Q: What surface of the target does the binder cover?

A: The target is the ribonuclease VapC from Candidatus Daviesbacteria. The binder, a nanobody, covers a patch of strands and a neighbouring helix, where hydrophobic side chains lie among lysines and polar loops. Every structure and binding verdict here comes from computation, with nothing measured.

Q: These are the sequences, each numbered sequentially rather than by an antibody scheme.

Target: MEIALDTNIFILAYDKKTPKGDIARKLLQKNKESNTRIFISVIVIEEFLVRIYKQELEKDILKYEDFITAGGFITVVEVNRQIARTAAKLRAEYSSLRTPDAIHLATAIVSGAKLFITTDKRIPKNIKGLKVIVLSKTN

Starting nanobody: QVQLVESGGGLVQAGGSLRLSCAASGSIRNALFIGWYRQAPGKQRELVAAILIKSVTIYADSVKGRFTLSRDNAKNTVYLQMNSLKPEDTAVYYCNVFRRVDYWGQGTQVTVSS

Predicted starting complex, target first:
């Protein structure tokens, strides 16, 4: 079984103090145990590390990158031409979809993921061949 | 092929409770998503509660604390316990199981009177 996550799931999992963070951490832990593979775009690493650089924590940058890539159940997918074409098709079909989100979705599709989990309510929920689940932002 | 049959809907006064059941005709053990959606008249279908990847339970903000999702693996059945019901909860409730494709029940009406 194959799923994909966007960056906000990792941001939530990193924050140890909120109930939504607990859900995100459970998603990551249970996928490790369930033989479910996770596909993420390399852009997830970029988007996550922005906050690390802003917090001036870059001397430990590889530690934070390892947080995302820990375990053998997460596959980081490079942005190639097939993903770029798929992202372009998505943006043509869903005019409000911005490039980073289109790349996350295209990566999910090209990798064969069937479920995409996000916190971004703006992600279209009717993408053909991909079930999109939005975790609500509480409070 | 999985067939889903909902039951337990009906009319209830505000503040009351209902328990919805969804019986599956086939195995749902390896489903990536098992849950409930609802659709009120004139509104989009919305997610109410779900179990992701066998064990992670999520709830819509509007029902958190009032609704409890559970399942009985031996019976291939998913339950939605709905407490403290409000008129805003009035909708058709749909059971949904996702593996490679979506499987949907026919829906069960829940009506909450003031």
């Amino acid at each position: 079984m194959e799923i994909a996550l966007d960056t906000n799931i990792f941001i939530l999992a990193y924050d140890k103090k909120t109930p939504k963070g607990d859900i995100a951490r459970k998603l990551l832990q249970k996928n490790k145990e369930s033989n479910t593979r996770i596909f993420i775009s390399v852009i997830v690493i970029e988007e996550f590390l922005v906050r690390i650089y802003k917090q001036e924590l870059e001397k430990d940058i590889l530690k934070y990158e390892d947080f995302i890539t820990a375990g053998g159940f997460i596959t980081v997918v490079e942005v190639n031409r097939q993903i770029a074409r798929t992202a372009a098709k998505l943006r043509a079909e869903y005019s409000s979809l911005r490039t980073p989100d289109a790349i996350h979705l295209a990566t999910a599709i090209v990798s064969g993921a069937k479920l995409f989990i996000t916190t971004d309510k703006r992600i279209p929920k009717n993408i053909k061949g991909l079930k999109v689940i939005v975790l609500s932002k509480t409070n | 092929q999985v067939q889903l049959v909902e039951s337990g809907g009906g009319l209830v006064q505000a503040g009351g409770s209902l328990r919805l059941s969804c019986a599956a005709s086939g195995s749902i053990r390896n489903a990536l998503f098992i849950g409930w959606y609802r659709q009120a008249p004139g509104k989009q279908r919305e997610l109410v509660a779900a179990i992701l990847i066998k064990s992670v339970t999520i709830y819509a903000d509007s029902v958190k604390g009032r609704f409890t999702l559970s399942r009985d693996n031996a019976k291939n059945t998913v339950y939605l316990q709905m407490n403290s019901l409000k008129p805003e909860d009035t909708a058709v409730y749909y059971c949904n199981v996702f593996r490679r494709v979506d499987y949907w029940g026919q829906g069960t009406q829940v009506t909450v009177s003031s």

Each candidate alters the nanobody and is compared with the baseline, the best design so far. In the starting design, F33 in CDR1 rests against target K131 and I133. In CDR2, V56 meets target K26 and L27, and I58 meets target I23 and L135. Is F33S/V56P/I58V predicted to help or hurt?

A: It hurts badly, and no reliable binding pose emerges. Hydrophobic bulk is lost and proline constrains the backbone, but their effects cannot be separated.

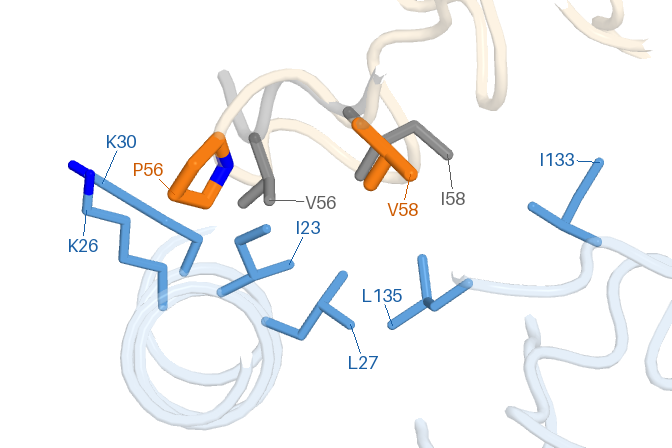
V56P and I58V are overlaid on the earlier pose near target I23, L27 and L135, with old side chains gray, new ones orange and target residues blue. Only one of the repeated predictions is pictured each time, with dashes for its possible hydrogen bonds; the text counts only contacts that most of the models share.

Q: L32 in CDR1 contacts target M1. Is the L32A variant predicted to be a poorer binder than the baseline?

A: No, a better one, and it becomes the baseline. A32 touches target M1 and L115. Binder S55 gains a hydrogen bond to target N31, while I53 leaves target L27. The smaller side chain probably lets the loops settle closer.

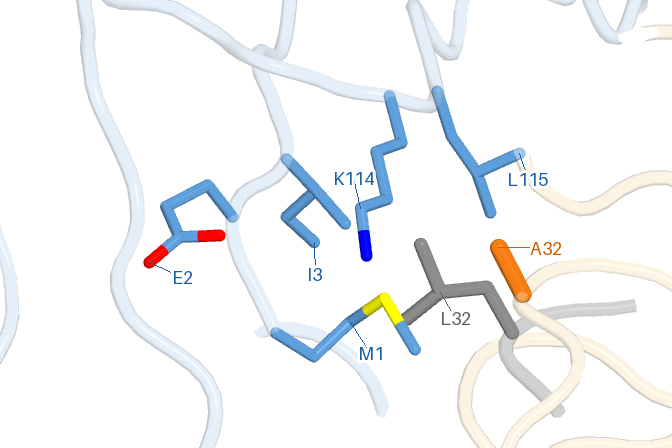
L32A is shown with target M1, I3, K114 and L115.

Q: N30 in CDR1 grazes target M1, T57 in CDR2 has no steady partner, and F98 in CDR3 lies against target K114 and K131. How does predicted affinity change with N30D/T57K/F98Y?

A: It rises, and all three are carried forward. Y98 keeps both lysine contacts and hydrogen-bonds to the backbone of target G129, and binder I53 gains a backbone hydrogen bond to target S34. D30 and K57 add no contacts, so the tyrosine hydroxyl is a plausible, unisolated contributor.

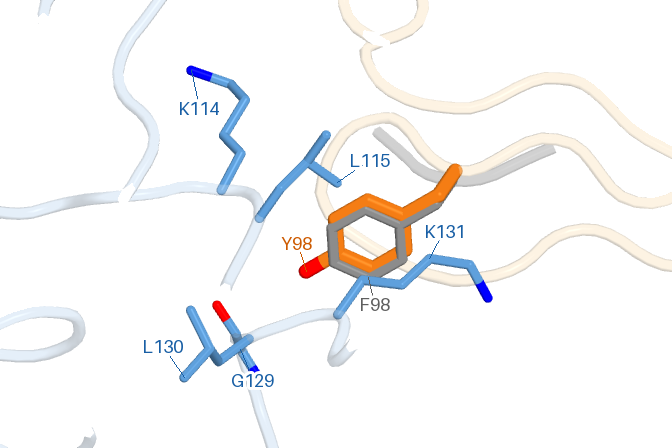
F98Y is shown with target K114, G129 and K131.

Q: A32 now contacts target M1, K114 and L115. In CDR2, L52 meets target I133, and I58 meets target I23 and L135. Should A32Y/L52I/I58Q help or hurt?

A: It is predicted to hurt. Y32 adds target I3 and hydrogen-bonds to target E2, I52 makes only light contacts, and Q58 keeps the old partners. Crowding at 32 or a polar group at 58 may outweigh the added contacts.

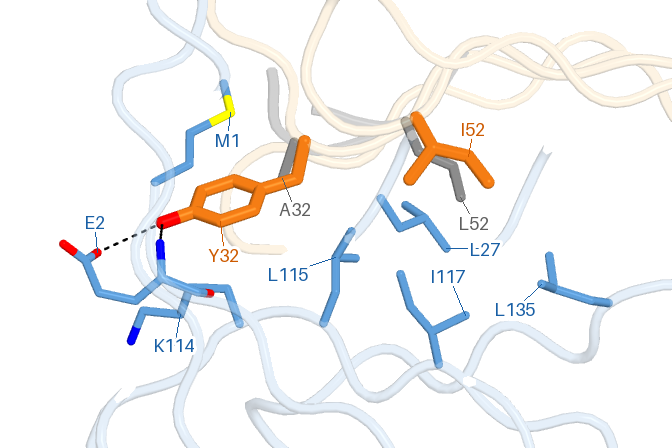
A32Y and L52I are shown with target M1, E2, L115 and I117.

Q: F33 sits against target K131 and I133. In CDR3, R99 brushes target K114 and D102 forms a salt bridge with target K131. Is F33L/R99G/D102I expected to be a poorer binder?

A: Yes, much poorer. L33 keeps both partners and G99 skims target M1, but I102 has no steady contact. Binder I53 also loses its backbone hydrogen bond to target N31. Removing the charge partner of target K131 is a likely cost, though not isolated.

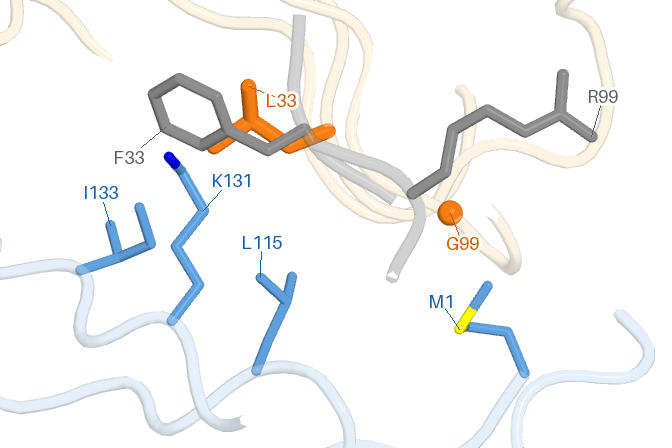
F33L and R99G are shown with target M1, K131 and I133.

Q: L52 contacts target I133. What happens to predicted affinity with L52I alone?

A: It holds about steady, and the baseline stays. I52 lightly touches target L27, L115, I117 and I133, while binder I58 loses target I23. This greasy patch seems to accept either isomer, which points to the other substitutions for the decline with A32Y/L52I/I58Q.

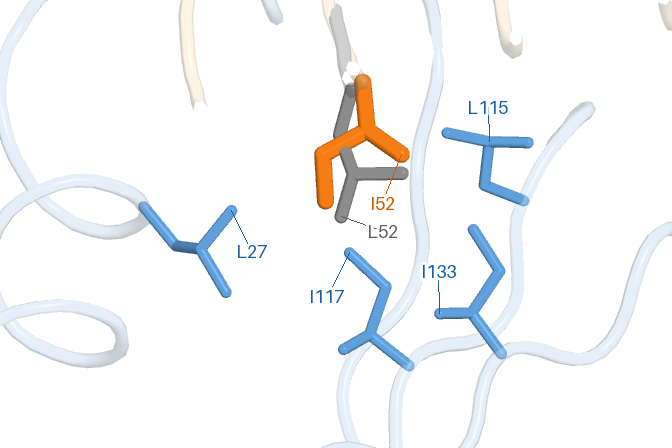
L52I is shown with target L27, L115, I117 and I133.

Q: The F33 ring lies against target K131 and I133. Does F33L alone help or hurt in the predictions?

A: It hurts. L33 retains only target I133. Binder Y98 gains target L115, but I53 loses its backbone hydrogen bonds to target N31 and S34, and I58 leaves target I23. In this setting, the ring may help hold CDR2 in position.

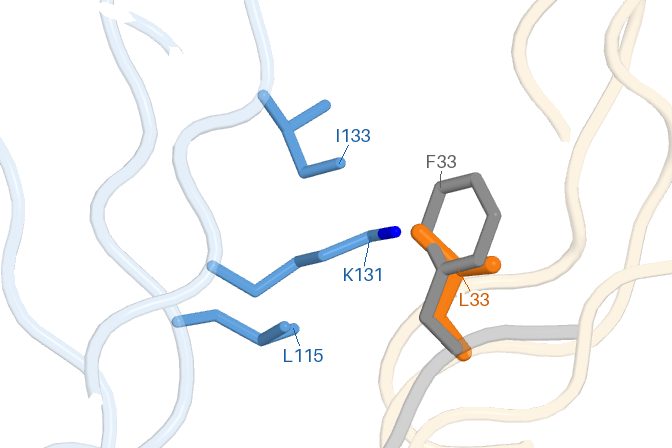
F33L is shown with target L115, K131 and I133.

Q: R99 makes only glancing contact with target K114. Is R99K modelled as a poorer binder?

A: No, a roughly equivalent one, and it is not kept. K99 is just as peripheral, which probably explains why exchanging positive side chains matters little. Binder K64 picks up target N139 without evident benefit.

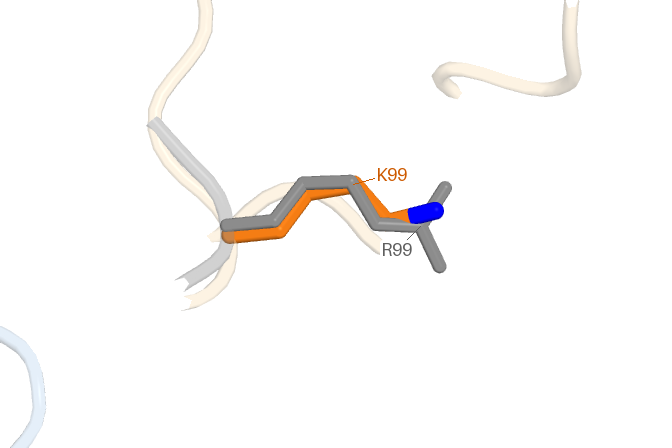
R99K is shown with no target residue near enough to draw.

Q: D30 grazes target M1, and F33 meets target K131 and I133. I53 in CDR2 rests on target M1 and I3, with backbone hydrogen bonds to target N31 and S34. Describe the change in predicted affinity from D30W/F33Y/I53D.

A: It falls sharply, leaving no trustworthy pose. Aspartate would put a charge against hydrophobic side chains, although either new ring could also interfere.

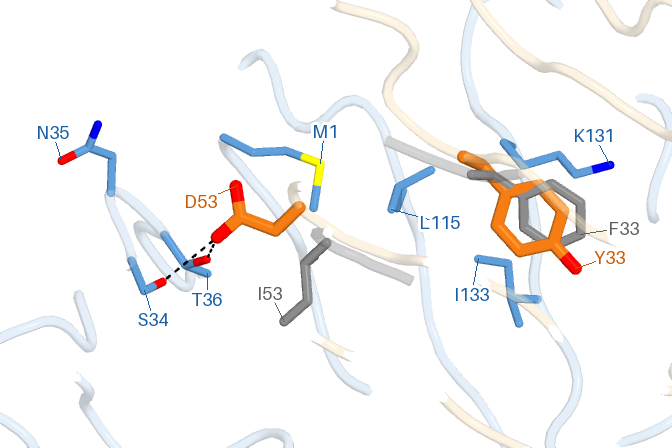
I53D and F33Y are shown with target M1, S34, K131 and I133.

Q: L52 touches target I133, I53 holds target M1, I3, N31 and S34, and R99 brushes target K114. Is L52E/I53G/R99M expected to help or hurt?

A: The prediction is that it hurts, and the pose shifts. E52 meets target I3 and L115 and hydrogen-bonds to target N31. G53 only skims target M1, M99 has no steady partner, and binder K54 loses target E33. Replacing hydrophobic side chains with a charge and a glycine probably unseats CDR2.

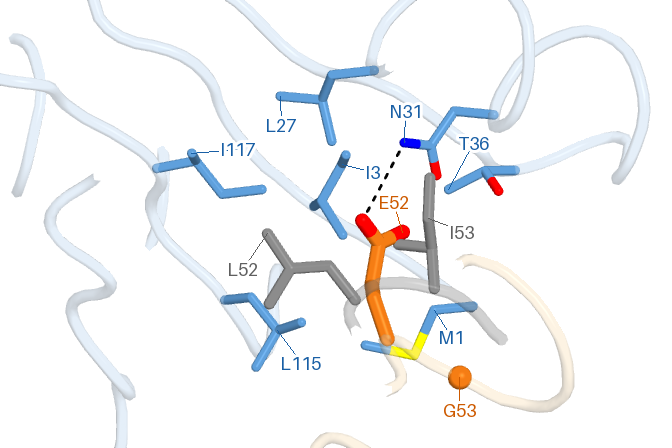
L52E and I53G are shown with target M1, I3, N31 and L115.

Q: F33, Y98 and D102 all contact target K131. F33 also meets target I133, and Y98 meets target K114 and G129. Is F33K/Y98I/D102W predicted to be a poorer binder?

A: Yes, far poorer, with no dependable pose. Target K131 would lose its aromatic neighbours and its salt bridge while facing another positive charge, a plausible combined cause.

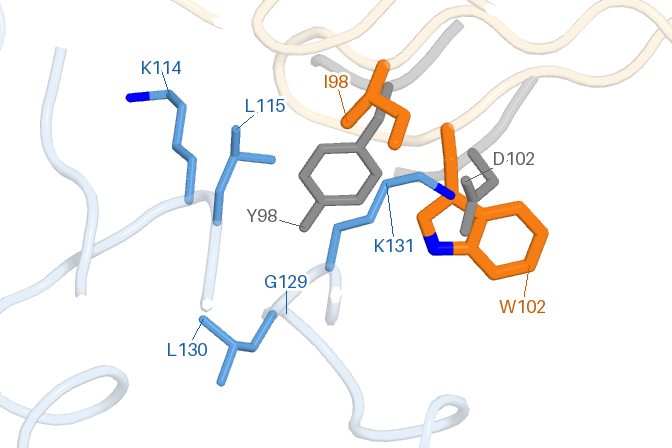
Y98I and D102W are overlaid on the earlier pose near target K114, G129 and K131.

Q: K54 in CDR2 contacts target M1, E33 and S34 and hydrogen-bonds to the E33 backbone. How does predicted affinity respond to K54H?

A: It falls steeply. H54 contacts only target N31, and binder I53 loses its backbone hydrogen bonds. This substitution stands alone, so the position clearly matters. Lysine's reach and positive charge probably suit the loop around acidic target E33 better than a short, mostly neutral ring.

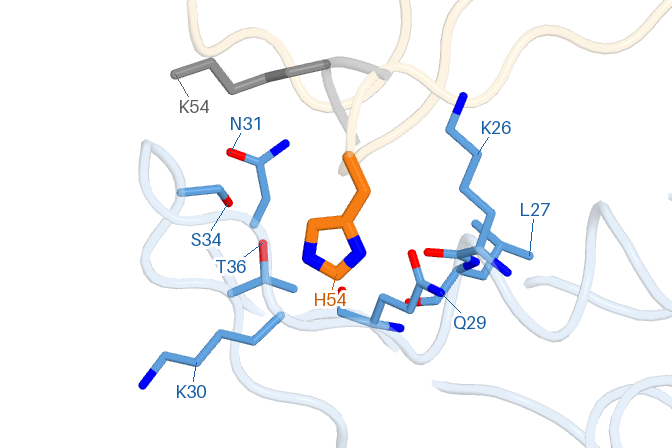
K54H is shown with the old binder overlaid on the new pose, near target K30, N31 and S34.

Q: F33 meets target K131 and I133, I53 meets target M1, I3, N31 and S34, and Y98 meets target K114, G129 and K131. Does F33Y/I53L/Y98W help or hurt predicted binding?

A: It hurts greatly. Y33 keeps its partners, and L53 loses only the bond to target S34. W98 touches target G129, L130 and K131, giving up target K114 and the hydrogen bond. These modest changes don't fully explain so large a drop.

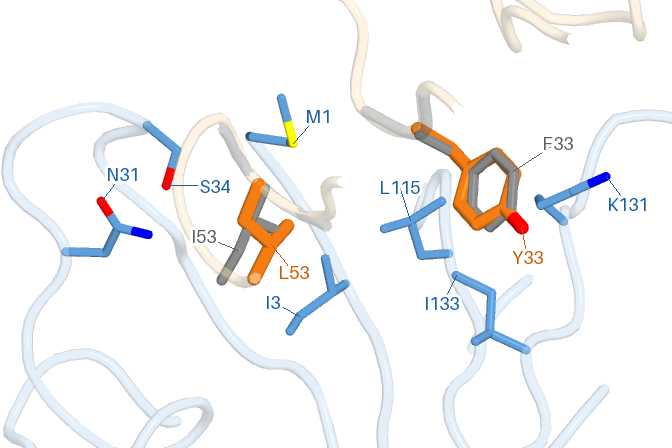
I53L and F33Y are shown with target M1, I3, K131 and I133.

Q: F33 contacts target K131 and I133, L52 contacts target I133, and S55 in CDR2 hydrogen-bonds to target N31. Is F33L/L52I/S55T computed to be a poorer binder?

A: No, a better one, and it becomes the baseline. L33 touches target I133, while I52 and binder Y98 meet target L115. T55 keeps the hydrogen bond and adds contact with target E33. Alone, F33L is unfavorable and L52I neutral, so the gain presumably comes from threonine's extra methyl group or from the substitutions fitting together.

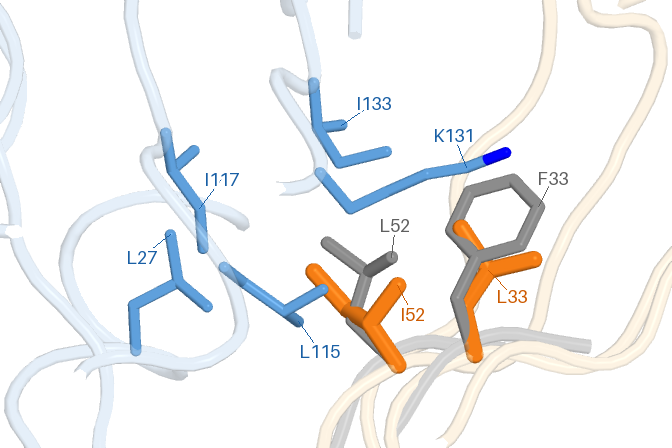
L52I and F33L are shown with target L115, I117 and I133.

Q: K57 lies just within reach of target I23. What does K57I do to predicted affinity?

A: It stays about level, and lysine is retained. I57 makes the same faint contact, suggesting that this side chain points largely away from the interface.

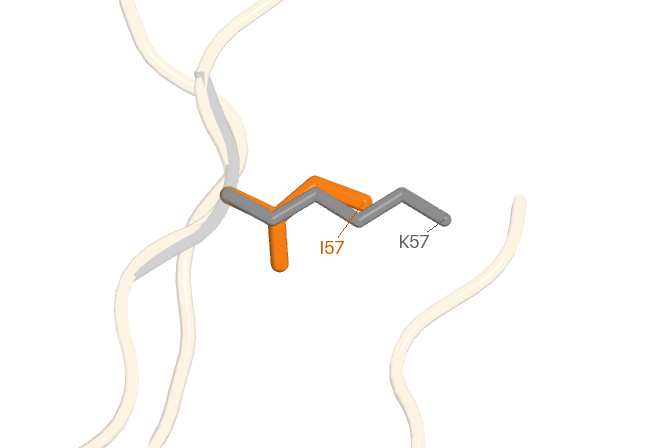
K57I is shown with no target residue close enough to include.

Q: A31 in CDR1 skims target M1, L33 contacts target I133, and K57 grazes target I23. Is A31D/L33F/K57Y predicted to help or hurt?

A: Neither, so the baseline stands. D31 and Y57 remain marginal, and F33 regains target K131. Binder Y98 gains a hydrogen bond to the backbone of target L130 but leaves target L115, and A32 leaves target K114. Gains and losses may cancel, and leucine at 33 appears dispensable.

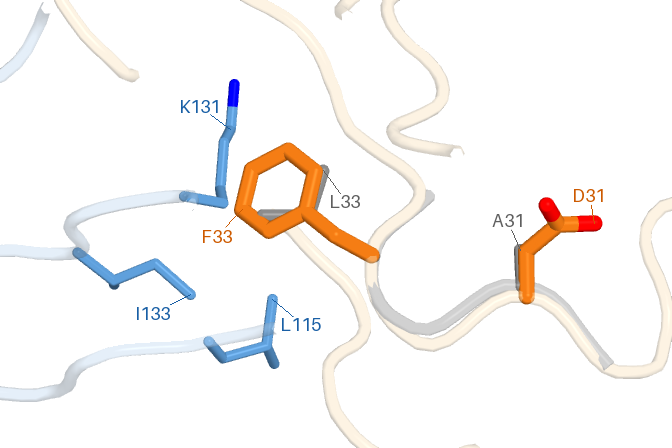
L33F and A31D are shown with target L115, K131 and I133.

Q: I52 rests on target L115, I53 on target M1 and I3 with bonds to N31 and S34, and V56 on target K26 and L27. Is I52R/I53G/V56P expected to be a poorer binder?

A: Yes, drastically, and no credible pose is found. Three hydrophobic CDR2 side chains change at once, and arginine probably fits badly on a greasy patch flanked by lysines.

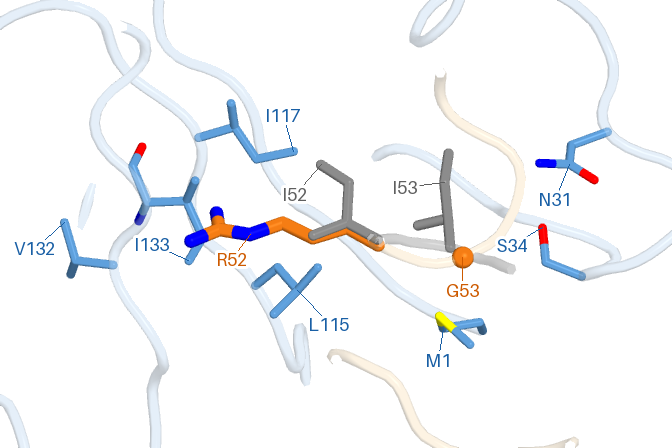
I52R and I53G are overlaid on the earlier pose near target M1, N31 and L115.

Q: I53 holds target M1, I3, N31 and S34, K57 brushes target I23, and Y98 contacts target K114, L115 and K131. Describe the change in predicted affinity from I53P/K57I/Y98F.

A: It falls. P53 merely grazes target M1, I57 has no steady partner, and F98 keeps its neighbours and adds target L130. Binder K54 and T55 lose their hydrogen bonds to target E33 and N31, respectively. Proline, which is rigid and lacks a backbone NH, is the likeliest cause, though not isolated.

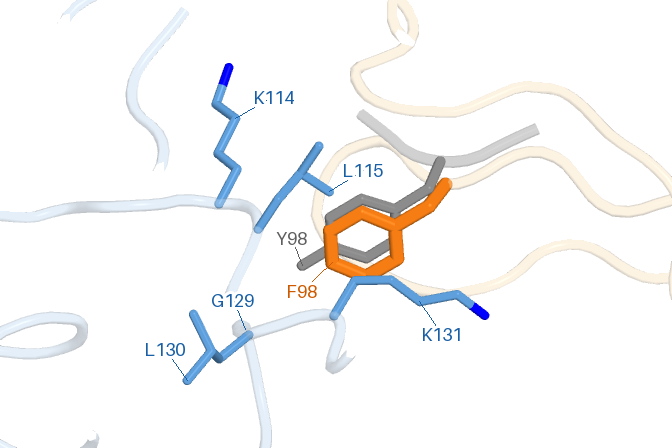
Y98F is shown with target K114, L115, L130 and K131.

Q: Which design is best overall?

A: The one carrying N30D/L32A/F33L/L52I/S55T/T57K/F98Y. It is predicted to bind far better than the starting nanobody, with a confidently modelled interface.

Its sequence is: QVQLVESGGGLVQAGGSLRLSCAASGSIRDAALIGWYRQAPGKQRELVAAIIIKTVKIYADSVKGRFTLSRDNAKNTVYLQMNSLKPEDTAVYYCNVYRRVDYWGQGTQVTVSS

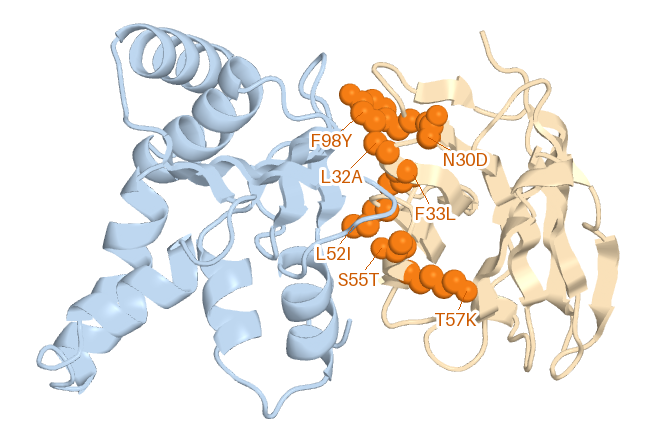
The whole final complex shows the target in pale blue, the binder in pale orange and side chains that differ from the start as orange spheres.

Q: What does this target want from a binder?

A: The predictions favor a CDR2 that combines hydrophobic contact with hydrogen bonds. I53 covers target M1 and I3 while its backbone binds target N31 and S34. Long, positive K54 and small, hydroxyl-bearing T55 engage the same loop at target E33 and N31. Aliphatic side chains at 52, 56 and 58 cover target L115, L27 and L135.

In CDR1, they favor a small residue at 32 and leucine or phenylalanine at 33, depending on the neighbours. Target K131 is met by hydrogen bonds from binder Y37 and N96, the ring of Y98 and a salt bridge from D102. Framework D61 adds hydrogen bonds to target S136 and T138. Binder positions 57 and 99 tolerate the single substitutions tried.

The clearest thing to avoid is histidine at 54. The predictions also disfavor candidates that replace I53 or D102, put a charge at 52, or introduce proline into CDR2, though those warnings all come from combined substitutions.